A protein surface that mixes many lysines and arginines with aromatic and aliphatic side chains sets a binder two chemical tasks: covering nonpolar patches, and offering partners to the charged groups it shields from water. The site considered here is such a surface, on the core-binding (CB) domain-containing protein of a Candidatus Bathyarchaeota archaeon. The binder is a 70-residue minibinder whose two contacting helices are joined by an aspartate-rich loop. Every structure and effect below comes from prediction, and none has been measured in a laboratory.

Target sequence: MDEIYDFDVAIRRHRKILAQLRHGELALSFLDHIASFGLSKASVAKHAGHLISLLRVMDFDPATATRKDVERIVAWINSQPYREWTRRDKKLVLKKFIQYAKCGSCDRDTPYPPEVGWIKRRENGRDCRVKPDAP

Starting binder sequence: SALIDLIIEELRYYVSYHLHFFLNGDDDDDDDDEPRPPPSPEEIAEAIRELIHDFFVDLENNFDDYIALV

Modelled complex:
């Protein structure tokens, strides 16, 4: 899967960038943590890439982030000219990073803290409800 | 140039891993979504176009960080 491309190169570059950003040591620790779950190198590279943009705007301590701190980052994501799936991906990475910072873990079975649990990755913006035909 | 080579390599990796997840699903998704039908060729082409677009948005937002690698 990730053997067609050597994602170690991408991970190494992204780690170099993250090391220079605010919260960089926590971000590197987070990447080591998710890699320990057995996530693919492609997935680790993806998380690192999204963190680069998120840390640029994360002017608060993620371990003590408030709901309003998180709302500000989500608003920033939504304000960028990203397409919908990139917005979803960045919101997921944000949720997991804050979860890791506050709880020490972001495995699938650990509940999200309330500051991020409200974030919906998929908008339920469809207003139509299709009913079956009545006989 | 070294900067152009870096950008091209980053774009290749970006498209590779995001397209893979678009086609096959992500191994870290916390949503319990229904499996998607396989995308049509037109959906794949639009996905690639969107990935290229979003890559350059990221690059522009963090351009100085990438220049520092060169």

Each variant makes its changes to the binder that is the current lead, initially the starting design, and is compared with it.

## Variant 1: Y17Q

Binder Y17, in the first helix, lies against target F7, A42, A45 and K46. Replacing it with glutamine is predicted to be tolerated, and the current lead stands. Q17 keeps these contacts except A42 and hydrogen-bonds to the K46 backbone, which may make up for the missing ring.

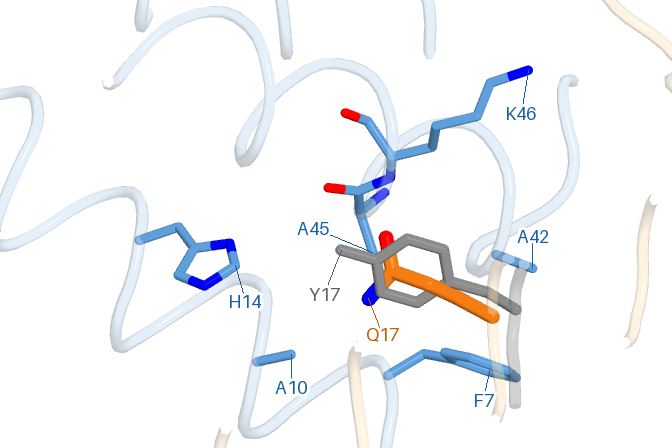
Close-up of Y17Q near target F7, A42, A45 and K46, with the old side chain gray, the new one orange and target residues blue. Throughout, dashed lines are the polar contacts of just the one model drawn; the text goes by what most predictions agree on, which may be fewer bonds.

## Variant 2: S16G

S16G removes a small first-helix side chain that rests on target Y5. Computed binding stays about level, and the change is not kept. G16 only grazes Y5, while binder R12 gains a backbone hydrogen bond to Y5 and binder E50 a hydrogen bond to target W85. The serine contact appears dispensable.

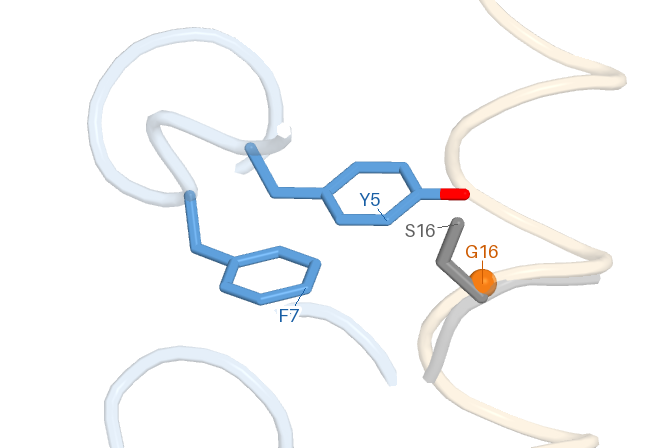
S16G beside target Y5 and F7.

## Variant 3: D65E

In the second helix, binder D65 touches target I17 and forms a salt bridge with R56. Lengthening it to glutamate makes little predicted difference, so the current lead remains. E65 preserves both interactions and adds packing against target L21 and R56. Nearby, binder N62 loses its hydrogen bond to the target I52 backbone and picks up contact with S53, possibly an even trade overall.

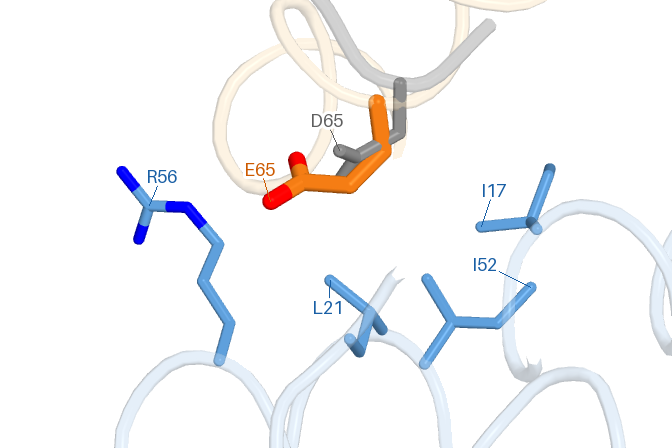
D65E among target I17, L21, I52 and R56.

## Variant 4: Y14E

Binder Y14, in the first helix, makes only a glancing contact with target T86. Y14E comes out behind in the prediction and is dropped. E14 has no consistent partner, and its neighbors shift: binder E10, Y17 and H18 lose packing on target R13, A45 and K46, respectively, although E9 and E10 find new contacts. The tyrosine may help position the helix despite touching so little of the target.

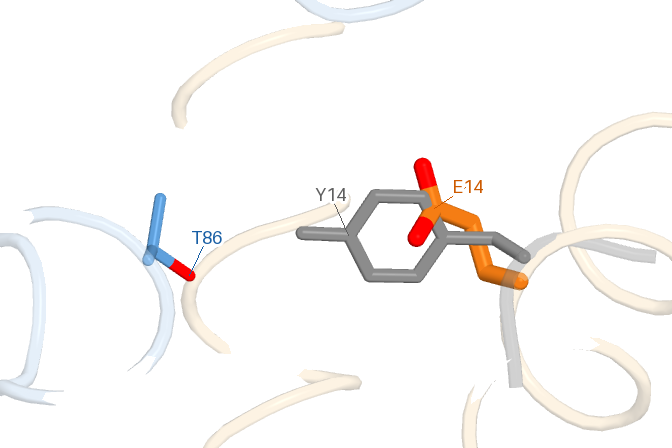
Y14E shown with target T86.

## Variant 5: E9D and D65A

Binder E9, in the first helix, lies along target R13 and pairs with its charge, while D65 contacts target I17 and R56. With both shortened, the variant is predicted to bind about as well as the current lead, which is retained. D9 keeps the salt bridge without the packing, and A65 merely brushes I17, I52 and R56. The salt bridge from position 65 therefore seems nonessential, at least in this combination.

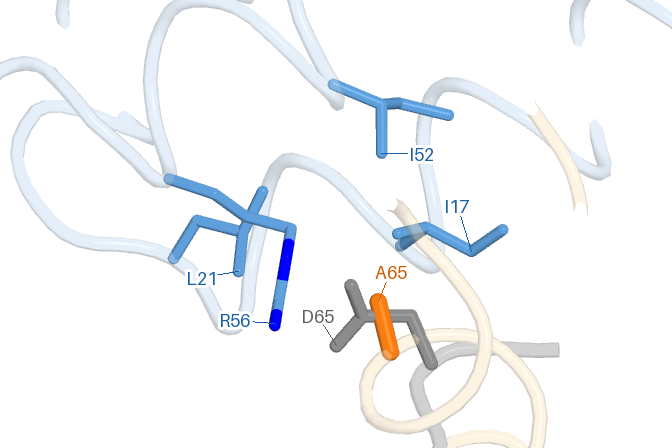
D65A with target I17, L21, I52 and R56.

## Variant 6: D26E and D65E

Loop residue D26 of the binder forms a salt bridge with target K46 but also sits near the like-charged D89. Its extension to glutamate is combined with D65E, at the contact with target I17 and R56. The pair is computed to be neutral and is not adopted. E26 keeps both the attraction and the repulsion, and E65 again reaches target L21. Extra length apparently leaves the charge balance as it was.

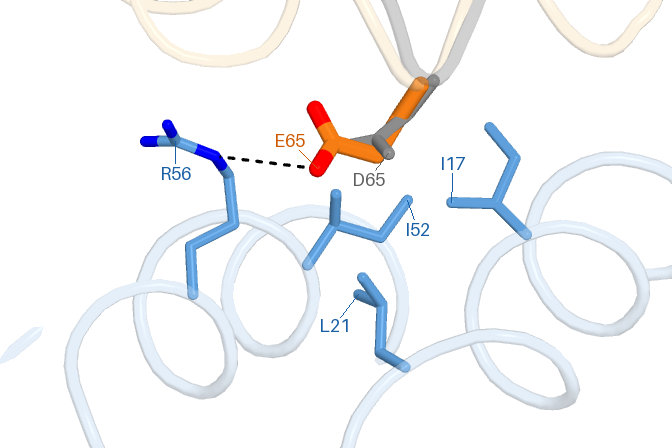
D65E, paired here with D26E, near target I17, L21, I52 and R56.

## Variant 7: L69F

Near the end of the second helix, binder L69 nestles against target R13, K16 and I17. Phenylalanine here is predicted to destabilize the complex, so leucine stays. F69 touches the same residues. Binder N62 loses its bond to the target I52 backbone, but neutral variants lose it too, so the contacts do not explain the result. The larger, rigid ring may simply fit less well.

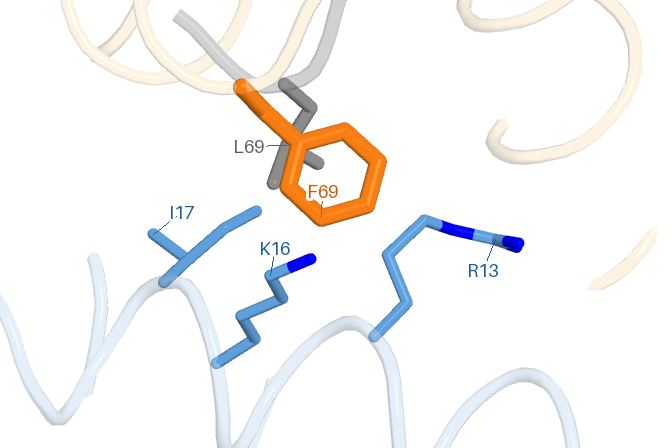
L69F against target R13, K16 and I17.

## Variant 8: Y13T and D27N

Binder Y13, in the first helix, covers target Y5, D6, F7 and A10 and hydrogen-bonds to the D6 backbone. Loop residue D27 hydrogen-bonds to target S40 and S43. Changing both is computed to be unfavorable, and neither change is kept. T13 still touches Y5 and A10 and bonds to Y5 and R13, but no longer reaches D6 or F7. N27 leaves the serines and only skims target R108. Either the smaller covered surface or the lost serine bonds could be responsible.

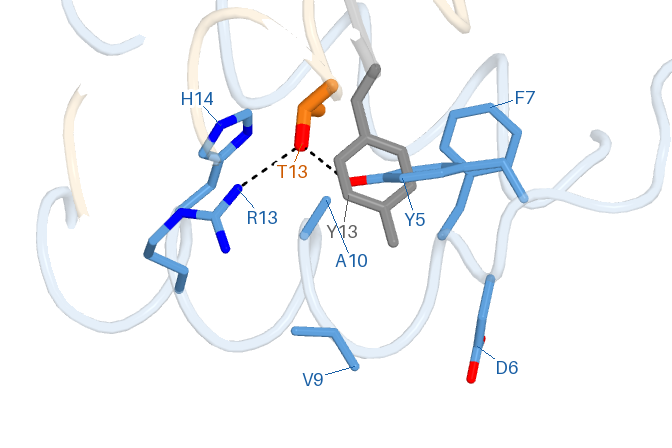
Y13T amid target Y5, D6, F7, A10 and R13.

## Variant 9: D29W

In the binder loop, D29 forms a salt bridge with target R121 and a backbone hydrogen bond with R108. Tryptophan leaves computed binding essentially unchanged, and the current lead holds. W29 takes up a quite different, largely nonpolar setting among target I34, F37, L39, L92, K96 and C106, with a hydrogen bond to H47. The new burial may only offset the polar contacts given up.

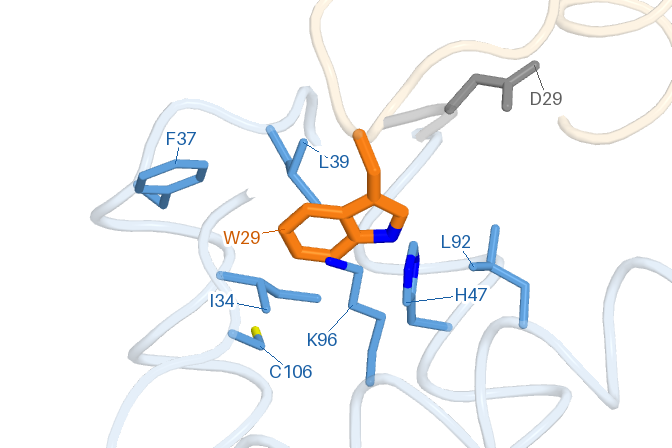
D29W among target I34, F37, L39, H47 and L92, with the old binder laid onto the new pose.

## Variant 10: Y17F

Y17F removes the hydroxyl from the binder ring that lies on target F7, A42, A45 and K46. The variant finishes roughly even in the prediction and is not carried forward. F17 keeps the same packing, although distant binder D30 loses its salt bridge to target R121. Together with Y17Q, this suggests that neither the hydroxyl nor aromaticity is required here.

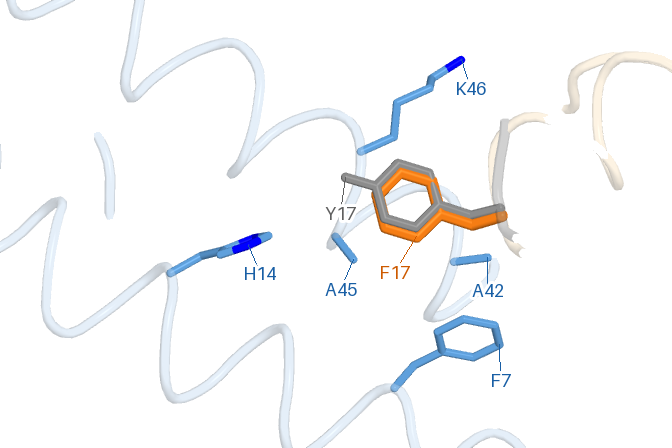
Y17F next to target F7, A42, A45 and K46.

## Variant 11: D28R and N62Y

Binder loop residue D28 contacts target L39, hydrogen-bonds to H47 and forms a salt bridge with K46. N62, in the second helix, touches target I52 and bonds to its backbone. With both replaced, computed binding goes down sharply, and the variant is discarded. R28 retains L39 and bonds to the target G38 backbone but loses K46 and H47, while Y62 keeps only the packing on I52. Reversing a charge beside K46 is a plausible cause, particularly since the N62 bond disappears harmlessly elsewhere, but neither change is tested alone.

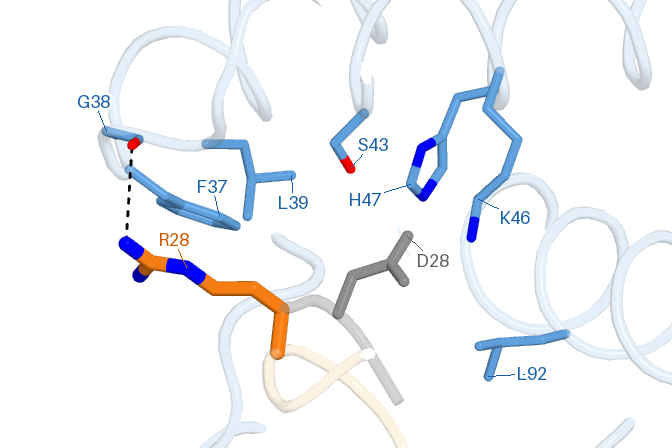
D28R near target G38, L39, K46 and H47.

## Variant 12: D54M

Binder D54, midway along the second helix, sits against target Y82, R83 and T86, hydrogen-bonding to the R83 backbone and to T86. Methionine is predicted to be severely damaging, so aspartate stays. The model can no longer place the binder reliably, and no new contacts can be assigned. A short carboxylate accepts hydrogen bonds far better than a long, nonpolar methionine, and D54 probably anchors the helix in this way.

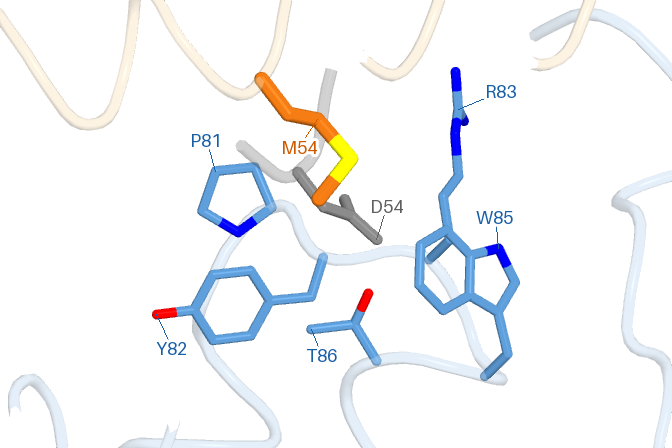
D54M with target P81, Y82, R83, W85 and T86.

## Variant 13: E50D and N61Y

Both changes fall in the binder's second helix, where E50 rests on target R83 and N61 hydrogen-bonds to target Q80 and Y82. The variant comes out ahead in the prediction and becomes the current lead, carrying both forward. D50 adds a salt bridge to its contact with R83. Y61 gives up the Y82 bond but keeps one to Q80 and packs against W76 and Q80. Among other shifts, binder H18 gains contacts with target H50 and D89, and binder L51 loses contact with target W85. A better-placed charge, the added aromatic packing or both could account for the gain.

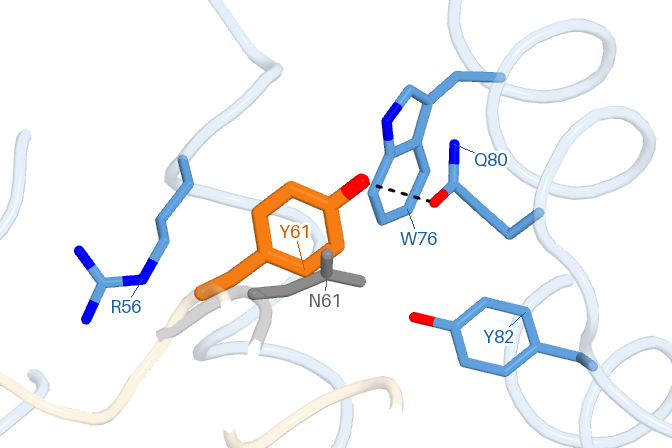
N61Y beside target R56, W76, Q80 and Y82.

## Variant 14: D31E

Binder loop residue D31 pairs with target R121. Glutamate is predicted to be tolerated, with no clear benefit, and is not retained. E31 lies along R121 and moves its salt bridge to R122. With adjacent arginines available, either length of acid can apparently find a partner.

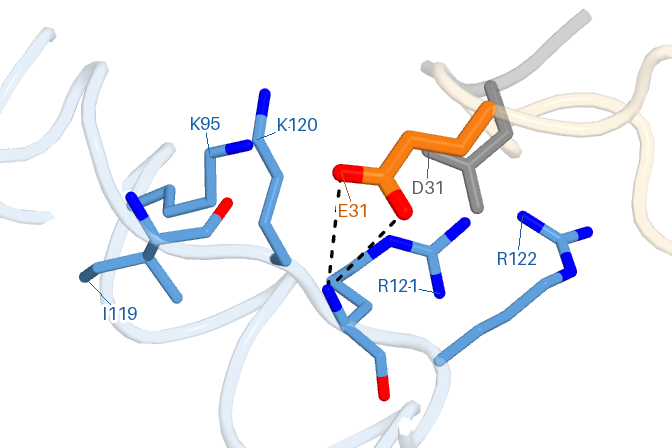
D31E near target K95, K120, R121 and R122.

## Variant 15: F21R

Late in the first helix, binder F21 lies over target A42, S43 and K46. With arginine there, computed binding goes down, and the current lead is unchanged. R21 abandons that patch for contact with target W85 and a salt bridge with D89, while binder E9 loses its salt bridge to target R13. The new ion pair probably fails to repay the lost nonpolar cover.

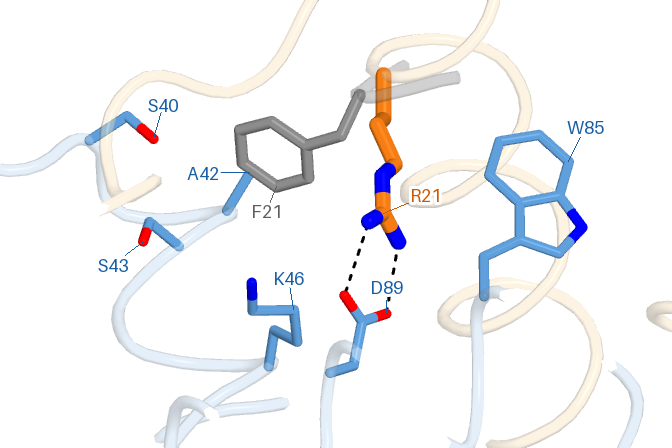
F21R with target A42, S43, K46, W85 and D89.

## Variant 16: F21L

F21L puts a smaller aliphatic side chain at the same binder position, facing target A42, S43 and K46. The change is predicted to stabilize the complex, and this variant becomes the current lead. L21 keeps the same partners. Along the helix, binder E10 regains packing on target R13, and Y17 adds contact with target A10 and a hydrogen bond to H14, though binder Y13 and H18 lose some interactions. Leucine may let the helix settle more comfortably while still covering the patch that arginine vacates.

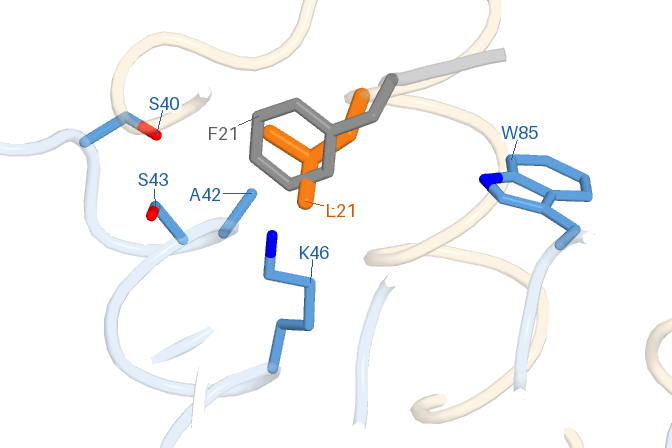
F21L over target S40, A42, S43 and K46.

## Variant 17: D30Q and D58E

In the current lead, binder loop residue D30 contacts target L92 and Y112, hydrogen-bonds to Y112 and forms salt bridges with K95 and R121. D58, in the second helix, touches and hydrogen-bonds to target Y82 and pairs with K90. Together the changes have little computed effect, and neither is kept. E58 reproduces the aspartate's interactions, whereas Q30 exchanges its whole network for contact with target R108. This part of the loop seems able to rearrange at little cost.

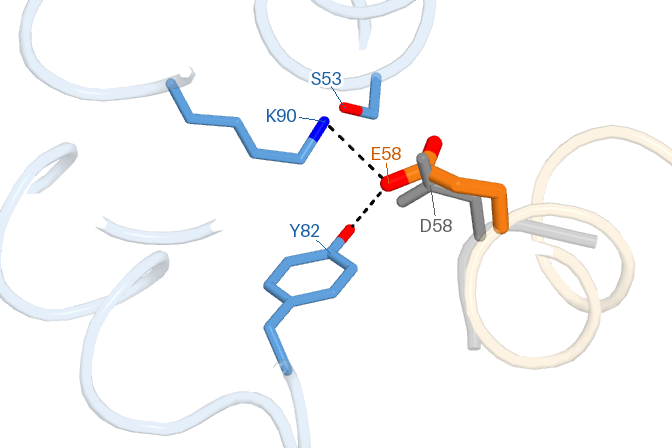
D58E near target S53, Y82 and K90.

## The resulting design and the target's preferences

The best design overall is variant 16, which carries F21L, E50D and N61Y. It comes out far ahead of the starting design in the prediction, with a confidently modelled interface.

Final binder sequence: SALIDLIIEELRYYVSYHLHLFLNGDDDDDDDDEPRPPPSPEEIAEAIRDLIHDFFVDLEYNFDDYIALV

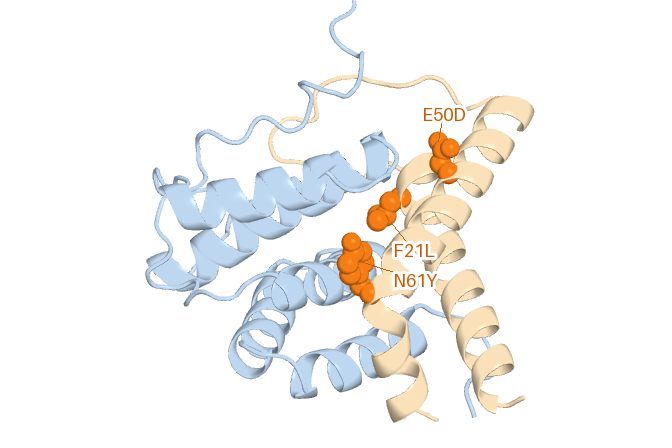
The whole final complex, with the target pale blue, the binder pale orange and side chains that differ from the start as orange spheres.

On the second helix, the predictions favor aspartate at binder position 54, hydrogen-bonded to target T86 and the R83 backbone. They also favor, as a pair, aspartate at 50 facing target R83 and tyrosine at 61 against target W76 and Q80. Leucine is preferred to phenylalanine at 69, while 65 tolerates a longer acid or alanine.

On the first helix, the predictions favor a medium-sized nonpolar residue at binder position 21, over target A42, S43 and K46, with leucine ahead of phenylalanine and arginine behind both. Tyrosine is worth keeping at 14, whereas 16 and 17 are more permissive. Binder Y13 and the loop acids D27 and D28, which engage target S40, S43, K46 and H47, are also best retained, although that evidence comes from paired changes. Positions 29 to 31 allow more freedom.

The predictions argue against methionine in place of D54, arginine at 21, glutamate at 14 and probably a positive charge at 28. Nor do they reward additional contacts as such: they favor keeping the hydrogen-bonded anchors and matching each side chain to the size and chemistry of its patch.